Researcher: The target is lysozyme from Pasteurellaceae: MKISEKGINHIIRDEGERLMAYQDIVGIWTIGVGHTGFVDGKPVARGMTITKEKSREILKVDLARFEKAVNANVKVPLTQNQFDALVSLAFNIGEGAFSRSTLVRKLNAGDYQGASQQFLVWKNAGGKVSQGLLNRRKREKALFDE
The starting minibinder is: MAAEFTEDDEEALLYSLLSFAIRHRDPESFFRELRSSVRELARVFGVSLREMRDVLRRAFQSLIRDRGGRYVSRRNRRRMYRLIDEAAR

Modeller: All structures and binding outcomes here are computed from modelled interfaces, not measured.

Researcher: The first mutant carries Ala2→Ser, Glu40→Ser and Arg67→Phe. Binder residues Ala2 and Glu40 have no lasting contacts, while Arg67, in helix 3, forms a salt bridge with target Asp24 and hydrogen bonds with target Thr30 and Thr36. True or false: it is predicted to outperform the starting design.

Modeller: False, it would underperform. Ser2 stays free and Ser40 grazes target Gly126. Phe67 rests against target Thr36 but loses the polar links, and binder Ile64 leaves target Val26. The missing arginine is a plausible cause, though the edits come together.

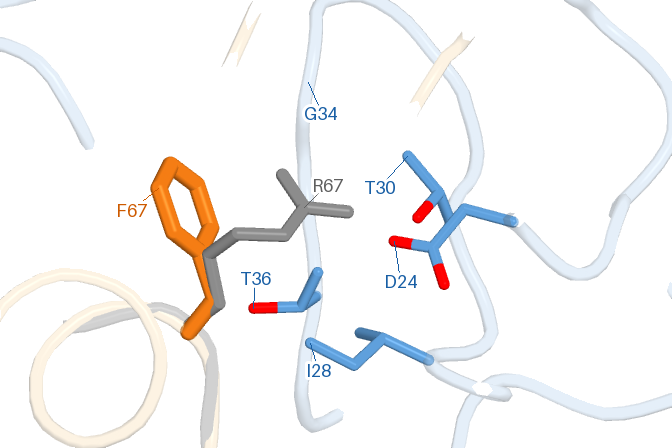
Arg67→Phe near target Asp24, Thr30 and Thr36, with the old side chain gray, the new one orange and target residues blue. Each close-up shows one of several predicted models, with close polar atoms joined by dashes; the description keeps to bonds found in a majority of the models.

Researcher: Suppose the running best acquires Leu17→Trp, Arg23→Ala and Leu41→Ala. In helix 1, Leu17 touches target Val129 and Leu133, and Arg23 pairs with target Glu15. Leu41, in helix 2, meets target Ala125. Which way would predicted binding move?

Modeller: Downward, most likely. Trp17 keeps only target Leu133, and neither alanine holds a contact. Binder Arg79 gains a hydrogen bond to the backbone of target Ile25, apparently too little to replace the lost salt bridge and nonpolar packing.

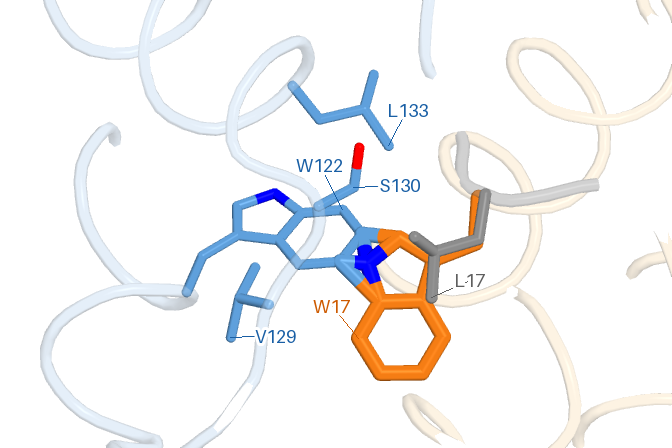
Leu17→Trp beside target Val129 and Leu133.

Researcher: Tell me whether Ala3→Leu, Asp9→Leu and Ser16→His affect predicted binding. Ala3 is an unengaged loop residue. In helix 1, Asp9 hydrogen bonds with target Thr102, and Ser16 bonds with target Asn92 while touching target Leu133.

Modeller: They seem to: it weakens sharply, and the mutant cannot be placed reliably. Leucine cannot make aspartate's side-chain hydrogen bonds, and histidine may crowd a spot that fits serine, but I can't separate those effects.

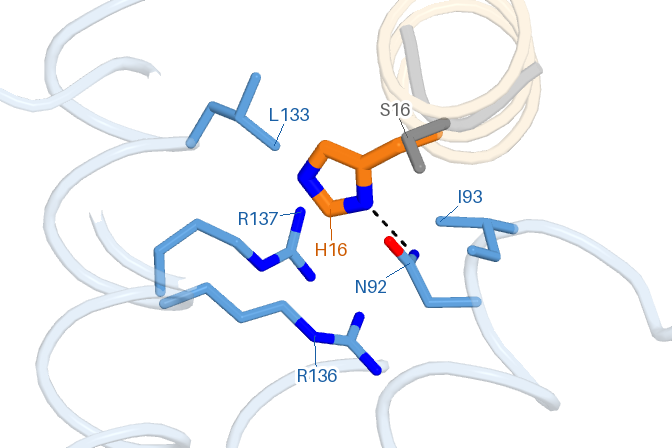
Ser16→His near target Asn92, Ile93 and Leu133.

Researcher: Tell me what Ala3→Ile, Asp9→Ala and Glu10→Leu do to predicted affinity. Of the old residues, only Asp9 engages the target, at Thr102.

Modeller: They leave it about unchanged. Ile3 meets target Val121, Ala9 brushes it, and Leu10 stays free. Binder Glu4 now bonds with target Thr102 and pairs with target Arg105, which may compensate. Asp9 is therefore replaceable, at least in this company.

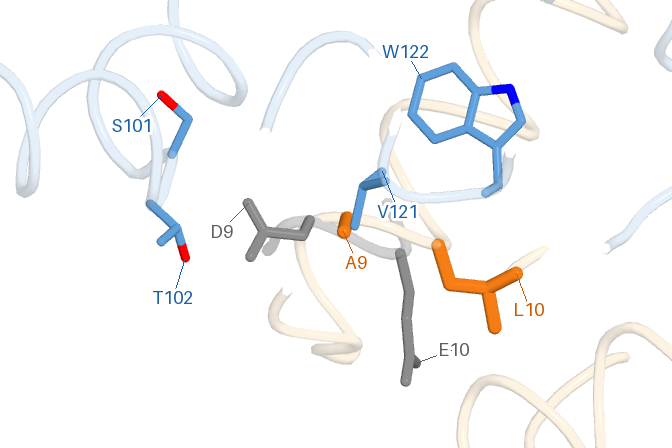
Asp9→Ala and Glu10→Leu near target Thr102, Val121 and Trp122.

Researcher: Any predicted benefit from Glu4→Asp? In the running best, this loop residue only skims target Thr102 and Gln118.

Modeller: No benefit, no harm. Asp4 gains a salt bridge to target Lys106 and a backbone hydrogen bond to target Gln118. Such links may be worth little on a loop, where water competes for them.

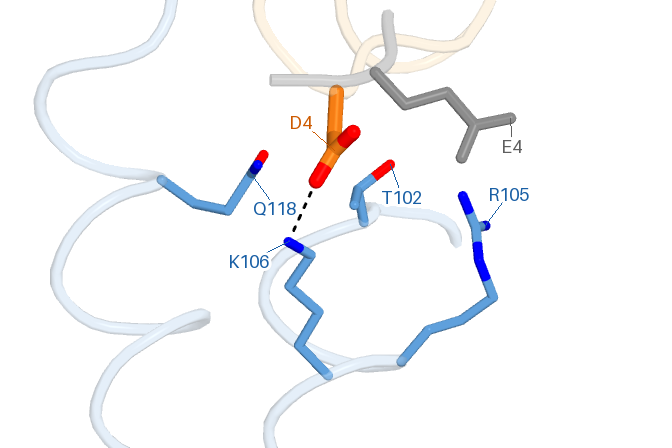
Glu4→Asp among target Thr102, Lys106 and Gln118.

Researcher: Take His24→Met, Phe60→Gln and Ile64→Leu. His24, in helix 1, grazes target Glu15, while Phe60 and Ile64 in helix 3 both press against target Val26. True or false: this mutant is expected to outperform the running best.

Modeller: False, it would fall far short, with no trustworthy bound arrangement. Polar glutamine may spoil the hydrophobic seat for target Val26, or the binder's own core, though either companion edit could contribute.

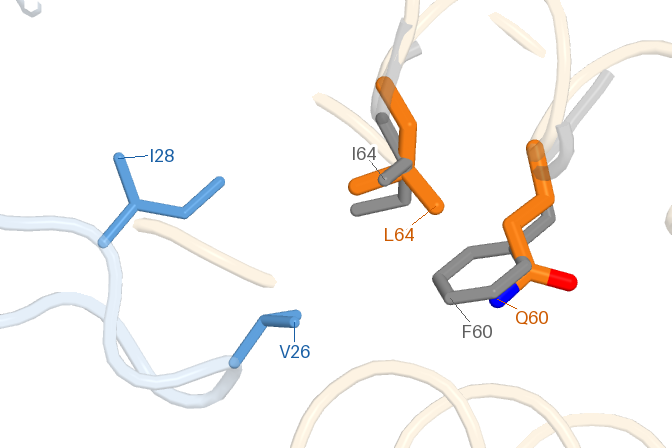
Ile64→Leu and Phe60→Gln near target Val26 and Ile28.

Researcher: Imagine the running best with Tyr15→Asp, Val44→Glu and Tyr71→Pro. Tyr15 in helix 1 lies across target Asn92, Ile93 and Gly94. Val44 in helix 2 touches target Ala125, and loop residue Tyr71 brushes target Gly27 and Phe38. Where would predicted binding go?

Modeller: Steeply downward, most likely, and its placement becomes uncertain. Charges replace side chains that cover target surface, and burying a charge without a partner is costly. Proline could also distort the loop.

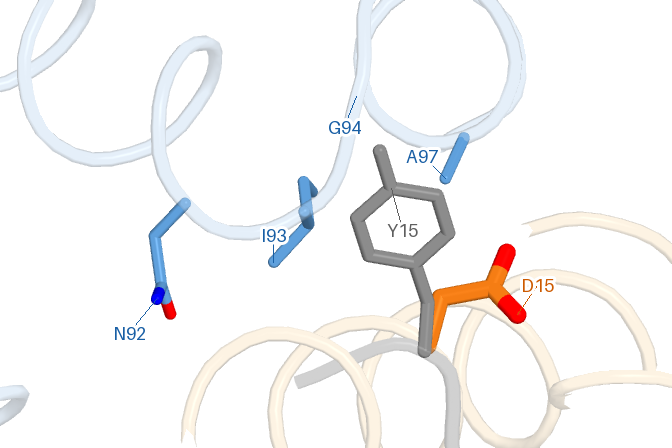
Tyr15→Asp beside target Asn92, Ile93 and Gly94.

Researcher: Does Ala21→Leu affect modelled binding? The alanine sits in helix 1, just within reach of target Ile25.

Modeller: It seems to: binding improves, and this mutant becomes the running best. Leu21 still only grazes target Ile25, so the contacts don't explain the gain. A larger hydrophobic side chain might steady the binder itself.

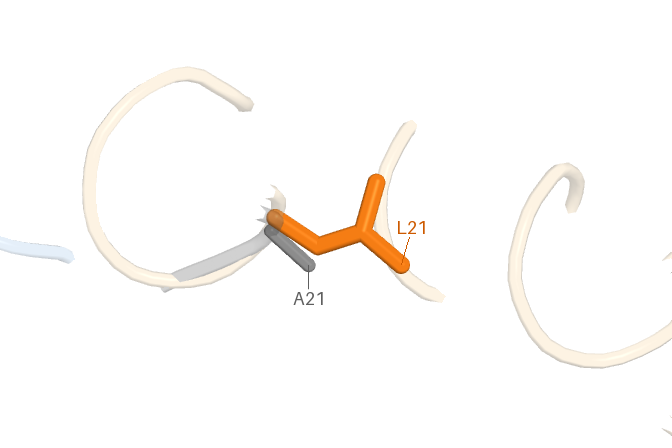
Ala21→Leu, with no target residue near enough to be drawn.

Researcher: With Leu21 kept, what does Arg67→Trp do to predicted affinity? The arginine still links to target Asp24, Thr30 and Thr36.

Modeller: Lowers it. Trp67 keeps the backbone bond to target Thr36 and reaches target Phe66 and Phe91, but gives up target Asp24 and Thr30. Binder Ile22 also loses its backbone bond to target Ile25. This lone edit agrees with the Phe67 mutant, suggesting that aromatic packing cannot replace arginine's charge and hydrogen bonds here.

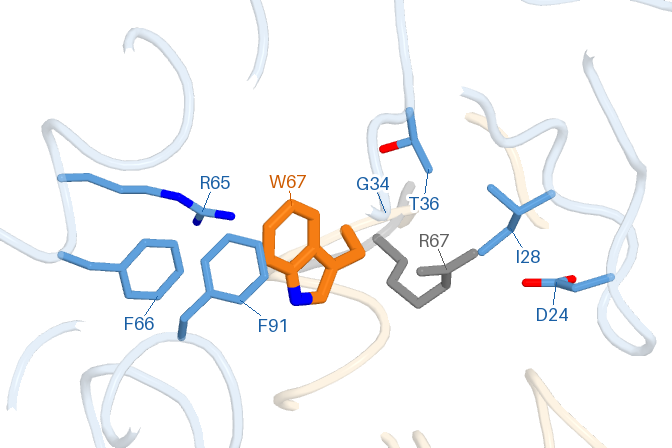
Arg67→Trp among target Asp24, Thr36, Phe66 and Phe91.

Researcher: Any expected benefit from Ala12→Gly, Leu17→Ile and Asp26→Thr? In helix 1, Ala12 rests on target Ile93, and Leu17 now only skims target Ser130 and Leu133. Loop residue Asp26 grazes target Ile25.

Modeller: Yes, a predicted benefit, and all three carry forward in the new running best. Ile17 sits against target Val129 and Leu133, Gly12 brushes target Ile93 and Ala97, and Thr26 still grazes target Ile25. Binder Leu21 also reaches target Val129, while binder Ser16 trades its hydrogen bond to target Asn92 for packing. Helix 1 may fit this nonpolar patch more snugly, but no single edit can take the credit.

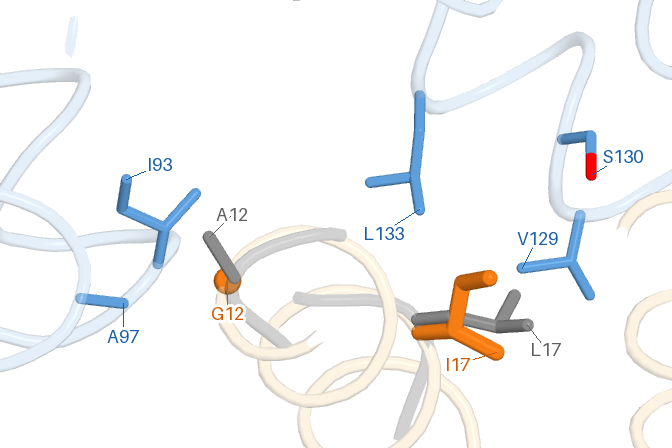
Leu17→Ile and Ala12→Gly near target Ile93, Ala97, Val129 and Leu133.

Researcher: Consider Asp8→Glu, Leu13→Ile and Phe30→Leu. In helix 1, Asp8 pairs with target Arg100 and Leu13 touches target Trp122. Phe30 in helix 2 meets target Ile25. True or false: this mutant is predicted to beat the running best.

Modeller: False, the two would roughly tie. Glu8 touches target Arg100 without the salt bridge, Ile13 meets target Val121 and Trp122, and Leu30 keeps target Ile25. These conservative swaps seem to preserve enough of the packing.

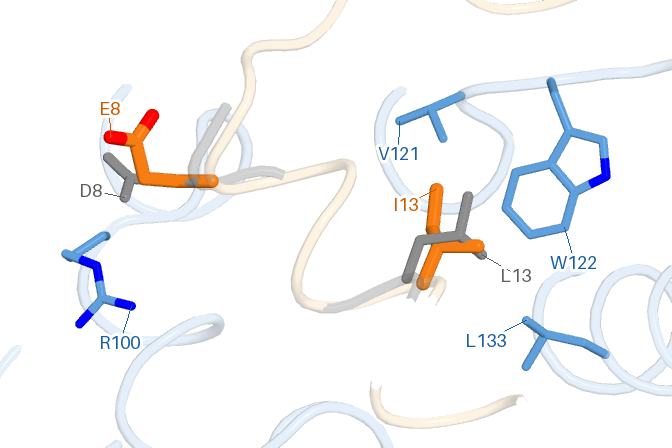
Asp8→Glu and Leu13→Ile near target Arg100, Val121 and Trp122.

Researcher: If the running best acquires Ile22→Met, which way would predicted binding move? Ile22, late in helix 1, lies along target Asp24, Ile25 and Val26, bonding backbone to backbone with that Ile25.

Modeller: Probably nowhere; it stays flat. Met22 loses target Asp24 but keeps the rest. A backbone bond needs no particular side chain, and methionine presumably covers the nonpolar neighbours comparably.

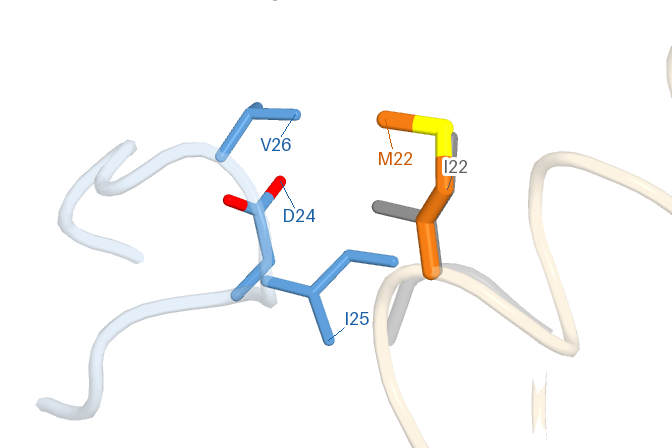
Ile22→Met beside target Asp24, Ile25 and Val26.

Researcher: Tell me whether Phe5→Leu affects computed binding. Phe5 is in the opening loop, against target Val121.

Modeller: It doesn't appear to. Leu5 keeps that contact, though binder Glu4 loses a salt bridge to target Lys106. An aromatic ring seems unnecessary for covering this valine.

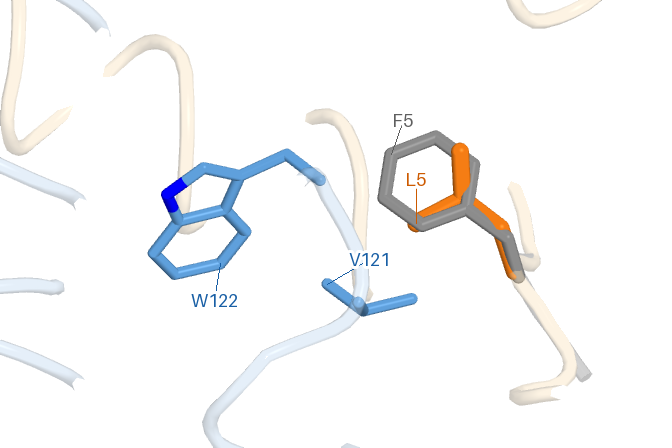
Phe5→Leu near target Val121 and Trp122.

Researcher: What does Arg25→Tyr do to predicted affinity? Arg25, in the loop after helix 1, has only a glancing contact with target Ile25.

Modeller: Leaves it much the same. Tyr25 skims target Ile25 and Val129. Elsewhere, binder Phe5 gains target Trp122 and binder Leu41 loses target Ala125. Position 25 probably lies too far toward the rim to matter much.

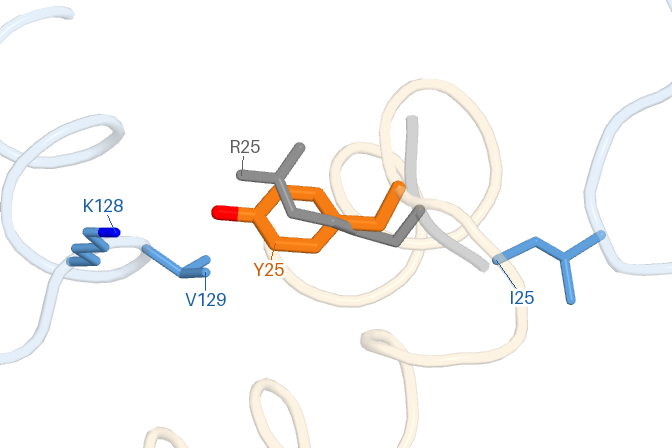
Arg25→Tyr near target Ile25, Lys128 and Val129.

Researcher: Any predicted benefit from Asp8→Tyr? Asp8 both leans on target Arg100 and forms a salt bridge with it.

Modeller: Neither benefit nor harm. Tyr8 still lies against that arginine, but the salt bridge goes, as does the one from binder Glu11. Together with the Glu8 mutant, this suggests that charge pairing with target Arg100 is dispensable.

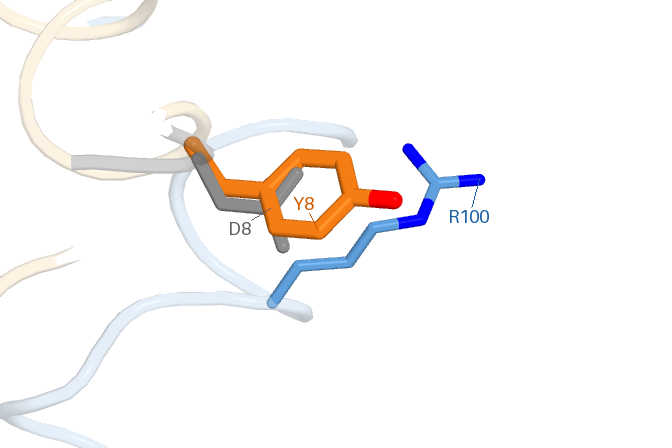
Asp8→Tyr beside target Arg100.

Researcher: Now Glu4→Ile. In the running best, Glu4 pairs with target Lys106 and makes a backbone hydrogen bond to target Gln118. True or false: the mutant is expected to bind better.

Modeller: False, they would be about level. Ile4 loses those links and merely brushes target Thr102, Gln118 and Val121. Gaining such links with aspartate also changed little, so they probably contribute little.

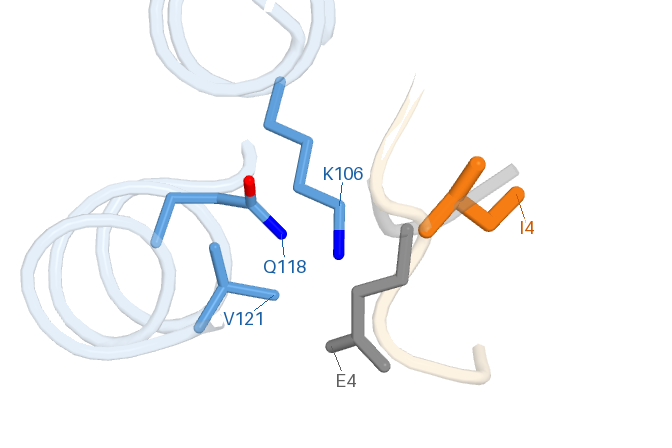
Glu4→Ile near target Lys106, Gln118 and Val121.

Researcher: Suppose the running best acquires Leu13→Ala, where the leucine rests against target Trp122. Which direction would predicted binding take?

Modeller: It most likely holds steady. Ala13 still touches target Trp122, and binder Leu41 shifts onto that ring from target Ala125. That adjustment may make up for the smaller side chain.

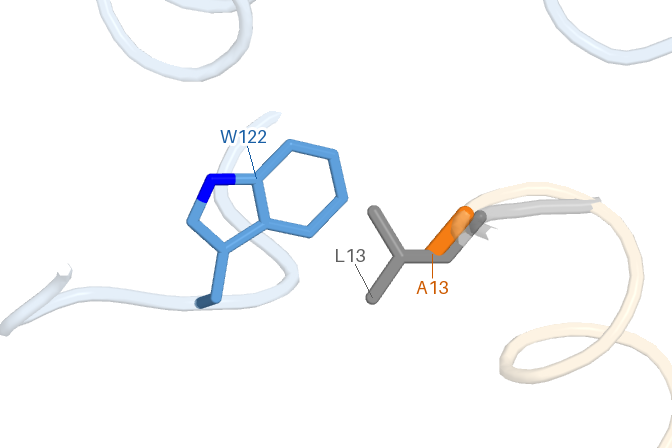
Leu13→Ala beside target Trp122.

Researcher: Do Phe20→Met, Glu40→Arg and Phe45→Arg affect predicted binding? Phe20 in helix 1 touches target Val129. In helix 2, Glu40 lies against target Ala125 and Gly126, and Phe45 meets target Trp122.

Modeller: They seem to: it weakens greatly, leaving no dependable model of the complex. The arginines bring positive charge to a largely nonpolar stretch with lysines nearby, and losing the phenylalanines may loosen the packing. The individual contributions remain unknown.

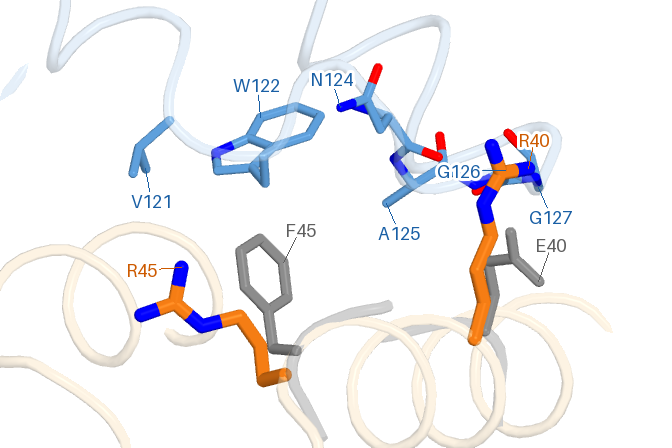
Glu40→Arg and Phe45→Arg laid onto the earlier design's pose, near target Trp122, Ala125 and Gly126.

Researcher: Which design comes out best overall?

Modeller: The one carrying Ala21→Leu plus Ala12→Gly, Leu17→Ile and Asp26→Thr. It is predicted to bind far better than the start, with a confidently modelled interface. Its sequence is: MAAEFTEDDEEGLLYSILSFLIRHRTPESFFRELRSSVRELARVFGVSLREMRDVLRRAFQSLIRDRGGRYVSRRNRRRMYRLIDEAAR

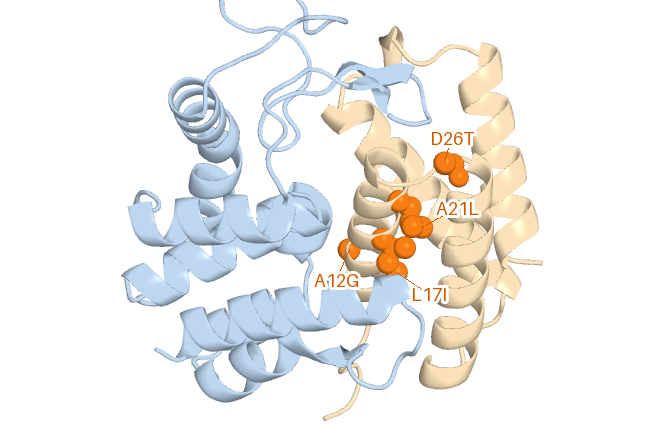
The whole final complex, with the target pale blue, the binder pale orange and side chains that differ from the start as orange spheres.

Researcher: What does this target want from a binder?

Modeller: The predictions favor hydrophobic coverage of two regions. Binder Ile17, Phe20 and Leu21 gather around target Val129, with Ile17 also reaching target Leu133 and binder Phe45 meeting target Trp122. Binder Ile22, Phe30, Phe60, Ile64, Val72 and Met80 surround target Ile25 and Val26. Beside target Asn92 and Ile93, the favored design has a broad Tyr15 and small residues at 12 and 16.

Among polar contacts, binder Arg67 at target Asp24 and Thr30 has the clearest support, and Arg23 at target Glu15 may also help. Binder positions 4, 5, 8, 13, 22 and 25 tolerate the replacements tried, so a new salt bridge or contact alone promises little.

The predictions argue against aromatics at 67. More tentatively, since these edits came in groups, they disfavor bulky rings at 16 and 17, and charged or polar replacements at 15, 44, 45 and 60.